# Redesigning a Minibinder Around a Tryptophan on a DksA/TraR Zinc Finger Protein

The most distinctive residue at this site is a tryptophan, carried on a helix of the target with leucine, isoleucine and threonine nearby. Glutamates, lysines and an arginine surround that nonpolar patch, and an acidic loop lies toward one end. A binder here has to satisfy both greasy and charged neighbors.

The target is a zinc finger DksA/TraR C4-type domain-containing protein from Candidatus Jorgensenbacteria. All structures and binding effects described here were computed; none was measured.

Target sequence: MKKEEQKKLEEQLRSQEKKTKEQLQHFKEGLDFGNDTDHLEEKADETEEFGTWIGLKRILEHQLDRIRHALAKIGVGSYGHCERCGKEIEPALLDIDPESALCMSCKKKEGKKR

Starting minibinder, 83 residues: QSMKEEFFEAARRLAERYGVSPDEVEELIEKLRSADGKDDLEFFEAMFNRMLKLIEEADSVEMERFYEQFAKAMVDIIIKHKQ

Predicted starting complex, target first:
Amino acid sequence: MKKEEQKKLEEQLRSQEKKTKEQLQHFKEGLDFGNDTDHLEEKADETEEFGTWIGLKRILEHQLDRIRHALAKIGVGSYGHCERCGKEIEPALLDIDPESALCMSCKKKEGKKR
Amino acid sequence: QSMKEEFFEAARRLAERYGVSPDEVEELIEKLRSADGKDDLEFFEAMFNRMLKLIEEADSVEMERFYEQFAKAMVDIIIKHKQ
Repeated sequence: MKKEEQKKLEEQLRSQEKKTKEQLQHFKEGLDFGNDTDHLEEKADETEEFGTWIGLKRILEHQLDRIRHALAKIGVGSYGHCERCGKEIEPALLDIDPESALCMSCKKKEGKKR
Repeated sequence: QSMKEEFFEAARRLAERYGVSPDEVEELIEKLRSADGKDDLEFFEAMFNRMLKLIEEADSVEMERFYEQFAKAMVDIIIKHKQ
């Protein structure tokens, strides 16, 4: 991978990390309703709304974990290499999913979690 | 501009970025309009639950990434409207 392309992706990843952290903080503040915890908790126990908020939080947490993993790979020099097969990850895949730890072929084998 | 319209605009913008067809995004929007009910929180819940199913059913990296980014955009819109 060219150094300039990796630097662009790194800047994108750091921007996304900051954004995702801010979203989780606002989400955490919304779930930590010091004065209104009874209302949300009661509603969530009996409705799909609690499941919706937990599902959203898990998406954000998963995304943050993937971003941090990709940034760690940049730090050790392994970014852009598939963790399962070692081959270079397709640039087109990194353009749409800069957090990918797997090449397209290995993503199909692993399913959607990676 | 209403929260609902901001969701729809976000979906269209992200669909264009990730190559989701105009027909697919408008079908999504039409399904989300049918959840238009009582208040903004119930509308958000209906949209998000539909999106969770679409993530499970996504059969391409582009579609999976589109839904993930749409979920993140929905978070931003909800936070904006809660202030």

The tryptophan is the target's Trp53. In the starting model, the binder met the target mainly through its helices 3 and 4, with Tyr18 of helix 1 adding a contact to the target's Ile96. Each variant below was built on the template, meaning the best design so far, and replaced it only if it ranked better.

## The nonpolar patch around Leu56 and Trp53

The first variant carried four substitutions: I55T on helix 3, and V61Q, V75M and I79Y on helix 4. In the template, Ile55 skimmed the target's Ile59 and Lys112, Val61 lay against Leu93 and Met104, Val75 touched Gln23 and Leu56, and Ile79 met His26. The variant ranked far worse, and the template was kept. The model gave no trustworthy placement, so the new contacts could not be read. One plausible factor is V61Q, which put a polar side chain where the target offers nonpolar Leu93 and Met104, but the four changes cannot be separated.

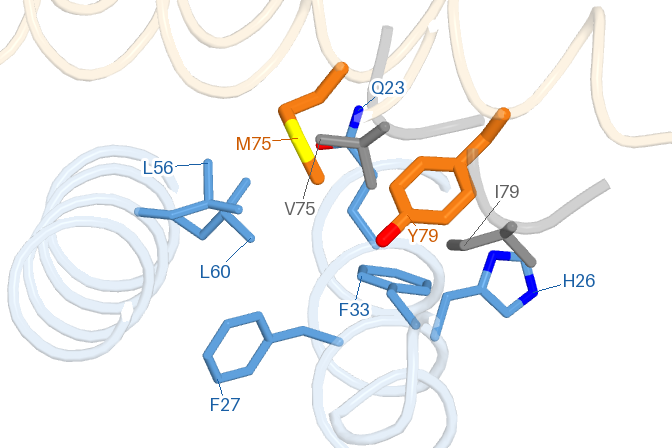
Close-up of V75M and I79Y, with the old side chains gray, the new ones orange, and the target's Gln23, His26, Phe27, Phe33, Leu56 and Leu60 blue. The close-ups each come from a single predicted structure, whose polar contacts are dashed; some don't hold up in repeat predictions, and the text doesn't count them.

The next variant paired F48W on helix 3 with Q69H on helix 4. Phe48 nestled among the target's Thr52, Gly55, Leu56 and Ile59, while Gln69 made only slight contact with Gln63. This pair was predicted to be deleterious, and the template stayed as it was. Again the complex was not placed with confidence. Tryptophan is bulkier than phenylalanine and may have been too large for that spot, though Q69H could have contributed.

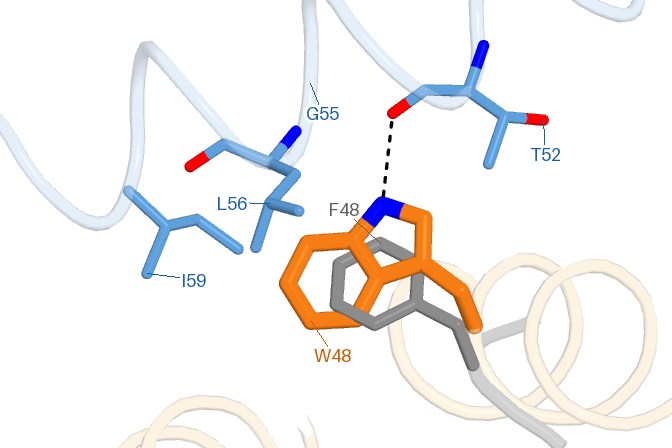
Close-up of F48W beside the target's Thr52, Gly55, Leu56 and Ile59.

A46R on helix 3 and I78F on helix 4 were then tried together. Neither Ala46 nor Ile78 had a lasting contact with the target. The variant was far inferior by the score and was not carried forward. With no dependable pose, and no earlier contacts to lose, the interface offers no explanation.

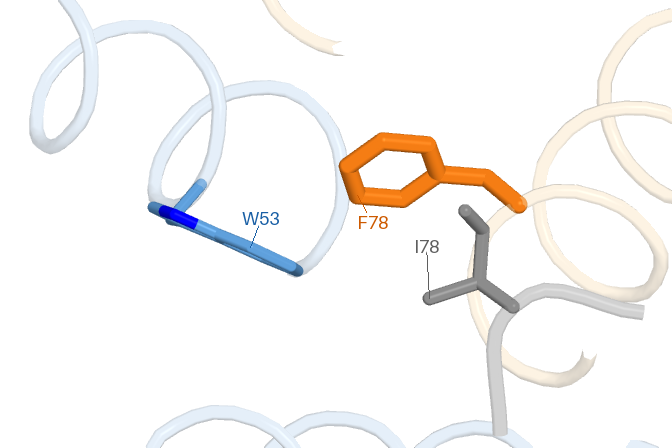
Close-up of I78F near the target's Trp53.

## From Thr52 to the acidic loop

Y18W on helix 1 and N49E on helix 3 came next. Tyr18 lay against the target's Ile96, and Asn49 hydrogen-bonded to Thr52. The variant was predicted to bind more weakly, so the template did not change. Trp18 kept Ile96 and added Asp97, and the binder's Glu68 gained a salt bridge with Arg66. Against that, Glu49 lost the bond to Thr52 and sat close to the target's Glu48, while Val61, Glu62 and Arg65 each lost a contact. Repulsion between the two glutamates is a likely contributor.

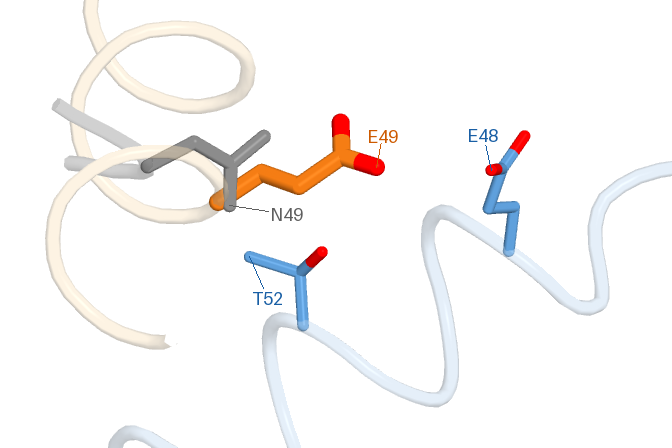
Close-up of N49E with the target's Glu48 and Thr52.

Position 48 was revisited with F48Y, alongside E64D on helix 4. Phe48 still filled the space among Thr52, Gly55, Leu56 and Ile59, and Glu64 had no steady partner on the target. The result was a predicted loss, and the template was retained. No reliable pose emerged. Tyrosine is close to phenylalanine in shape but adds a polar hydroxyl, which may have suited these largely nonpolar surroundings poorly.

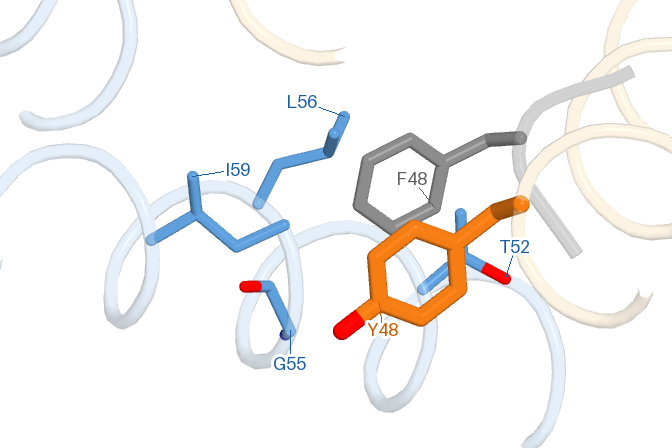
Close-up of F48Y with the target's Thr52, Gly55, Leu56 and Ile59.

The following variant combined A46R with R65K on helix 4. Ala46 was still without a firm contact. Arg65 formed salt bridges with the target's Asp97 and Glu99, touched Ile96 and hydrogen-bonded to its backbone, all while lying near the like-charged Arg66. This variant ranked better and became the new template. Lys65 kept both salt bridges and the contact with Ile96, added one with Asp97, and gave up the hydrogen bond; Arg46 reached nothing steadily. Lysine probably worked here because it preserved the positive charge facing the acidic loop, but the contacts do not show where the gain came from.

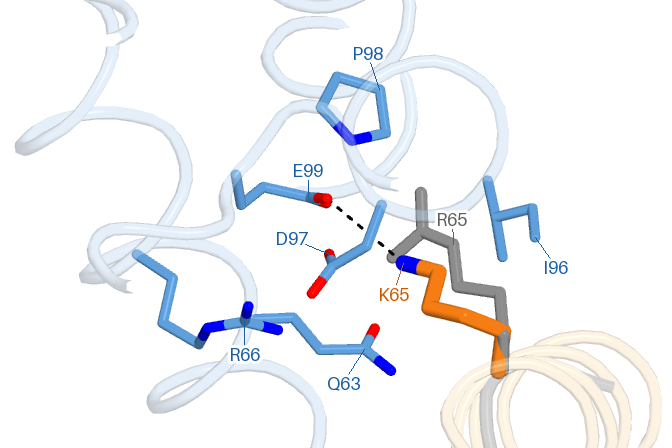
Close-up of R65K with the target's Gln63, Arg66, Ile96, Asp97, Pro98 and Glu99.

## Around Ile59 and Trp53

K31R on helix 2 and L52I on helix 3 were both conservative substitutions. Lys31 had no steady contact, and Leu52 rested against the target's Ile59. The pair was predicted to be neutral, ranking about level with the template, which was kept. Arg31 found no partner either, and Ile52 only grazed Ile59. The near tie is plausible, since one change preserved charge and the other preserved size and nonpolar character.

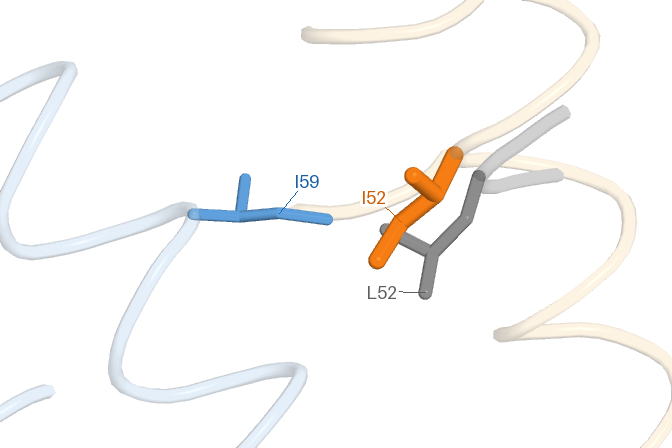
Close-up of L52I beside the target's Ile59.

A broader variant joined A58Q, in the loop after helix 3, to K65N, V75W and I78D on helix 4. Ala58 brushed Lys112, Lys65 held its salt bridges with Asp97 and Glu99, Val75 touched Leu56, and Ile78 now lay against Trp53. The combination ranked far worse, leaving the template in place. The model could not settle the complex, so individual effects remain unknown. Asparagine carries no charge with which to answer Asp97 and Glu99, which may be part of the cause.

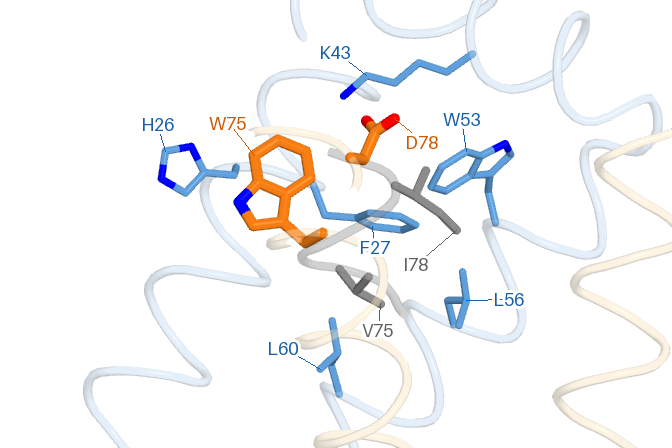
Close-up of V75W and I78D, with the variant laid onto the earlier design's pose, near the target's His26, Phe27, Lys43, Trp53, Leu56 and Leu60.

Two helix 3 positions changed in the next variant, F44M and I55Y. In this template Phe44 had no lasting contact, and Ile55 made only passing contact with Ile59. The pair was predicted to be beneficial and became the template. Yet Met44 and Tyr55 showed no steady contacts of their own, and Val61 and Asp76 lost their touches on Ile96 and Gln23. The modelled contacts therefore do not explain the improvement.

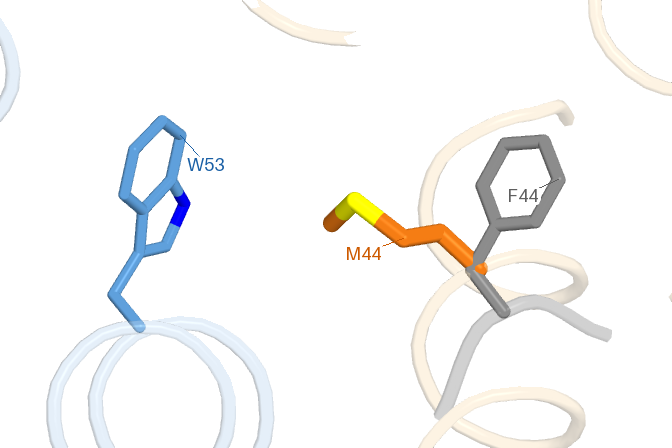
Close-up of F44M near the target's Trp53.

## Glu49, Gln23 and Arg66: the polar surroundings

E45V on helix 3 was joined to K72Q on helix 4. Glu45 lay against the target's Glu48. Lys72 hydrogen-bonded to Thr20, bonded through its backbone to Gln23, and touched Gln23, Leu60 and Gln63. The variant was superior by the score and was carried forward. Val45 now reached Glu48, Glu49, Thr52 and Trp53, while Gln72 bonded to both Thr20 and Gln63 and kept its backbone bond. Phe48 lost contact with Gly55 and Ile59. Removing a negative charge from beside the target's glutamates is a reasonable explanation for part of the gain, though K72Q may have helped.

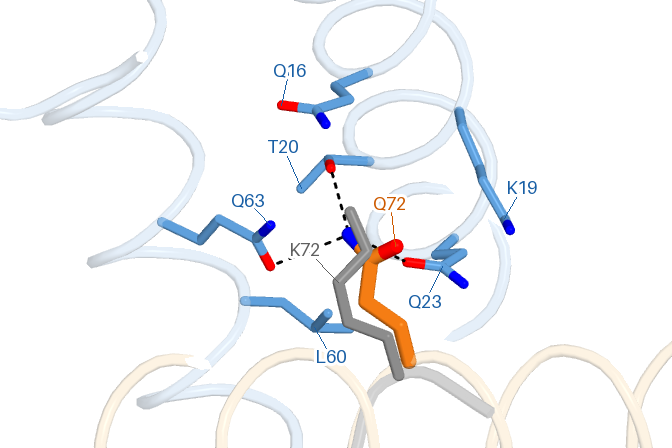
Close-up of K72Q with the target's Gln16, Lys19, Thr20, Gln23, Leu60 and Gln63.

The next two substitutions, E64V and D76T, were both on helix 4. Glu64 made marginal contact with Lys107, whereas Asp76 formed a salt bridge with Lys19 and a hydrogen bond with Gln23. The variant was predicted to bind more weakly, and the template stood. Val64 touched Lys113, and Thr76 kept the hydrogen bond but not the salt bridge. Losing the negative charge opposite Lys19 is the likeliest reason, although contacts also shifted elsewhere.

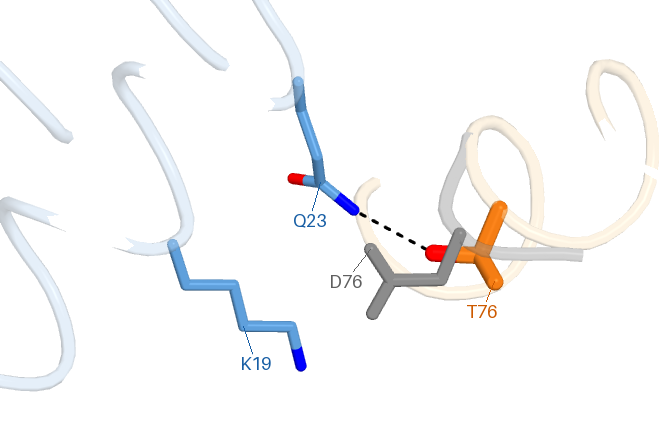
Close-up of D76T with the target's Lys19 and Gln23.

E68F and V75I followed, again on helix 4. Glu68 held a salt bridge with Arg66, and Val75 touched Gln23, Phe27 and Leu56. The outcome was about even, so the template was not replaced. Phe68 gave up the salt bridge but lay against Ile59, Leu60 and Gln63; Ile75 kept only Gln23. New nonpolar contact at position 68 may have offset the lost charge pair.

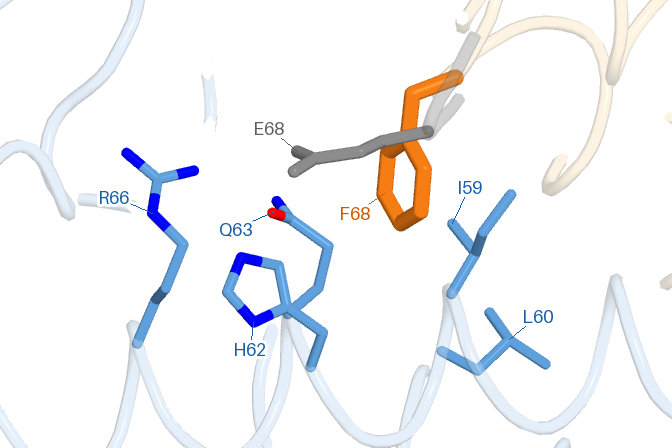
Close-up of E68F with the target's Ile59, Leu60, His62, Gln63 and Arg66.

Position 68 changed again in E68G, this time with E62K. Glu62 rested on Ile96, and Glu68 still paired with Arg66. The variant was predicted to bind far more weakly, and the template was unchanged. Lys62 kept Ile96, but Gly68 retained only a glancing contact with Gln63, and Lys65 lost its touch on Asp97. Glycine has no side chain to replace either the salt bridge or the nonpolar contact, a plausible factor that cannot be separated from E62K.

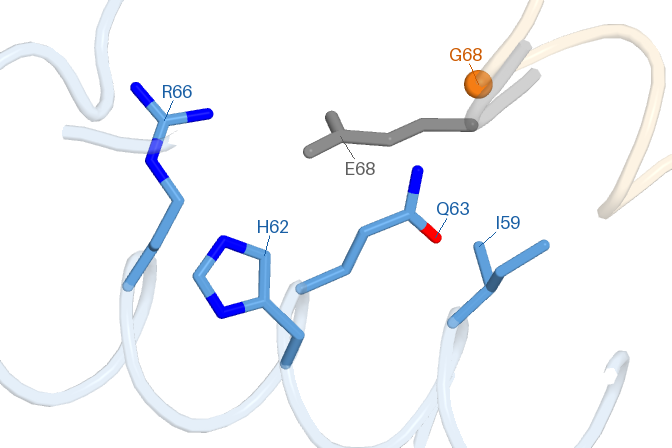
Close-up of E68G with the target's Ile59, His62, Gln63 and Arg66.

## Across helices 3 and 4, from Glu49 to Gln23

Four substitutions were then made at once: L41R and F48M on helix 3, and A71I and I78F on helix 4. Leu41 lay on Trp53, Phe48 on Thr52 and Leu56, Ala71 on Ile59, and Ile78 on Leu31 and Trp53. The variant ranked better and became the template. Arg41 formed a salt bridge with Glu49, and Met48 kept both of its predecessor's contacts. Ile71 just reached Leu56, and Phe78 had no steady contact, but Met44 now met Trp53 and Leu52 gained Thr52 and Gly55. The new pairing of opposite charges at Glu49 probably helped, though no single substitution can claim the gain.

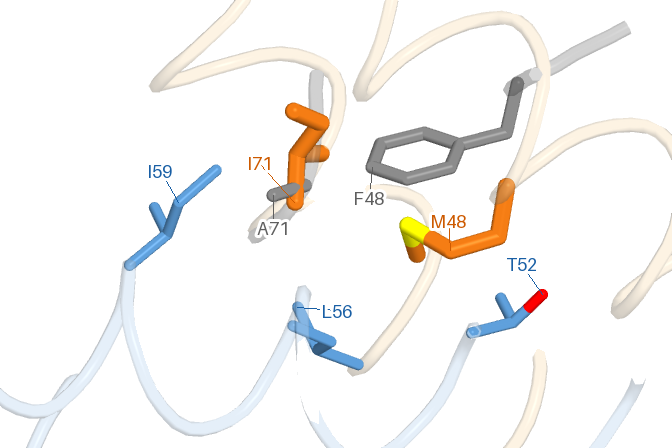
Close-up of F48M and A71I with the target's Thr52, Leu56 and Ile59.

Another four-part variant carried V45Y and Y55D on helix 3 with Q72Y and D76H on helix 4. Val45 touched Glu49, Thr52 and Trp53, and Tyr55 now lay on Ile59. Gln72 hydrogen-bonded to Thr20 and Gln23, and Asp76 held Lys19 and Gln23. This was a large predicted loss, and the template remained. Tyr45 met Glu48, Glu49 and Trp53; Asp55 gained a salt bridge with Lys113; Tyr72 bonded to Gln63 but no longer to Thr20. His76 merely skimmed Gln23. The missing acidic partner for Lys19 may account for some of the loss.

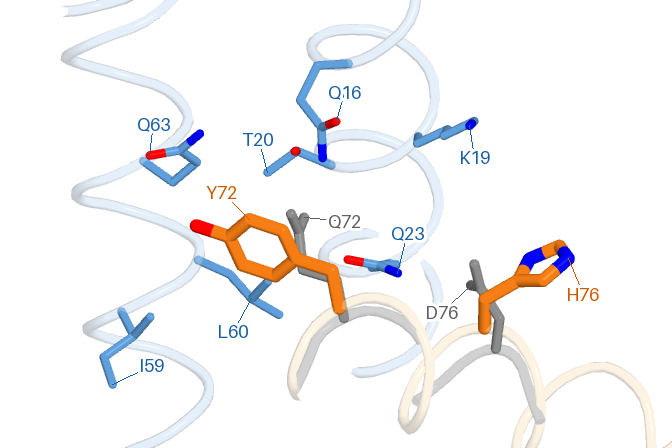
Close-up of Q72Y and D76H with the target's Gln16, Lys19, Thr20, Gln23, Ile59, Leu60 and Gln63.

M48S and Y55Q then altered helix 3 alone. Met48 covered Thr52 and Leu56, and Tyr55 lay on Ile59. The variant was inferior by the score and was set aside. Ser48 kept Leu56 only, Gln55 scarcely met Ile59, and Leu52 lost Thr52, although Phe78 gained Trp53. Both replacements were more polar and offered less nonpolar surface, a likely reason for the decline.

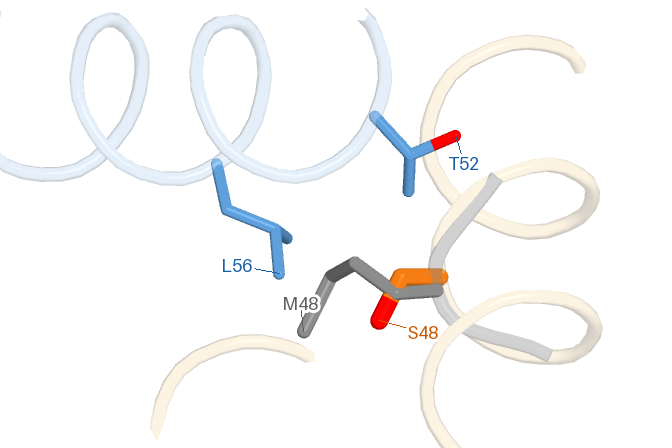
Close-up of M48S with the target's Thr52 and Leu56.

The next variant brought together E57Y, at the end of helix 3, and Q72L. The backbone of Glu57 hydrogen-bonded to Lys112, while Gln72 held Thr20 and Gln23 through its side chain and Gln23 through its backbone as well. It ranked worse, and the template was kept. Leu72 retained only the backbone bond, and both Tyr57 and neighboring Ala58 lost their bonds to Lys112. Leucine's side chain cannot hydrogen-bond, which probably mattered, but E57Y may share the blame.

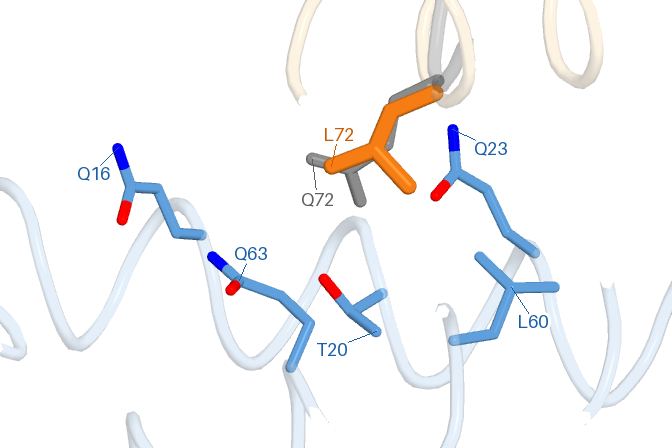
Close-up of Q72L with the target's Gln16, Thr20, Gln23, Leu60 and Gln63.

The best design overall was thus the variant that introduced L41R, F48M, A71I and I78F, together with the substitutions it had inherited. It ranked far better than the starting design, with a confidently modelled interface.

Final sequence: QSMKEEFFEAARRLAERYGVSPDEVEELIEKLRSADGKDDREFMVRMMNRMLKLYEEADSVEMEKFYEQFIQAMVDIFIKHKQ

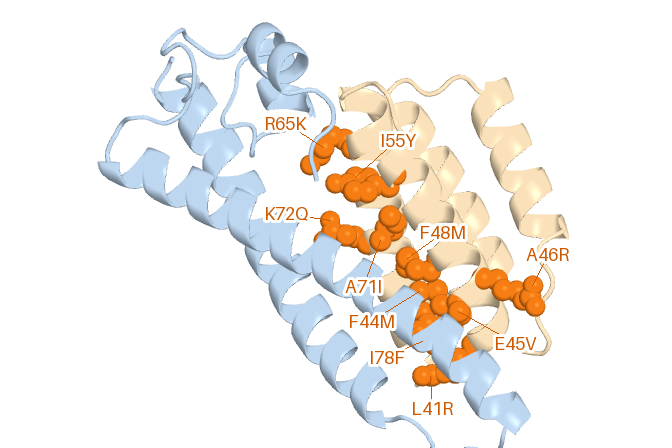
The whole final complex, with the target pale blue, the binder pale orange, and the side chains that differ from the start shown as orange spheres.

## What this target wants from a binder

The predictions favor a nonpolar face on helix 3 set against Trp53, Thr52, Leu56 and Ile59. Positions 44, 45, 48, 52 and 55 carry it. Position 48 accepted phenylalanine or methionine, while variants with tryptophan, tyrosine or serine there all lost ground. At position 55, tyrosine belonged to a better-ranked variant; threonine, aspartate and glutamine appeared only in worse ones. A small nonpolar residue at 45 looks preferable to glutamate, which sits beside the target's own glutamates.

Around that patch, charge should be matched. The predictions favor arginine at 41 facing Glu49, lysine at 65 facing Asp97 and Glu99, and aspartate at 76 facing Lys19. Position 72 seems to want a side chain that can hydrogen-bond with Thr20 and Gln23, as glutamine does. Position 68 tolerated either glutamate or phenylalanine, but glycine appeared in a much weaker variant. At 75, valine and isoleucine ranked about alike, whereas methionine and tryptophan occurred only in variants that fell far behind.

What to avoid, then, is added acid near Glu48 and Glu49, lost charge opposite Lys19 or the acidic loop, and polar replacements over Leu56 and Ile59. Most of these lessons come from combined substitutions, so they are leanings rather than rules. A46R and I78F make the point: together they ranked far worse, yet each later appeared in a variant that ranked better.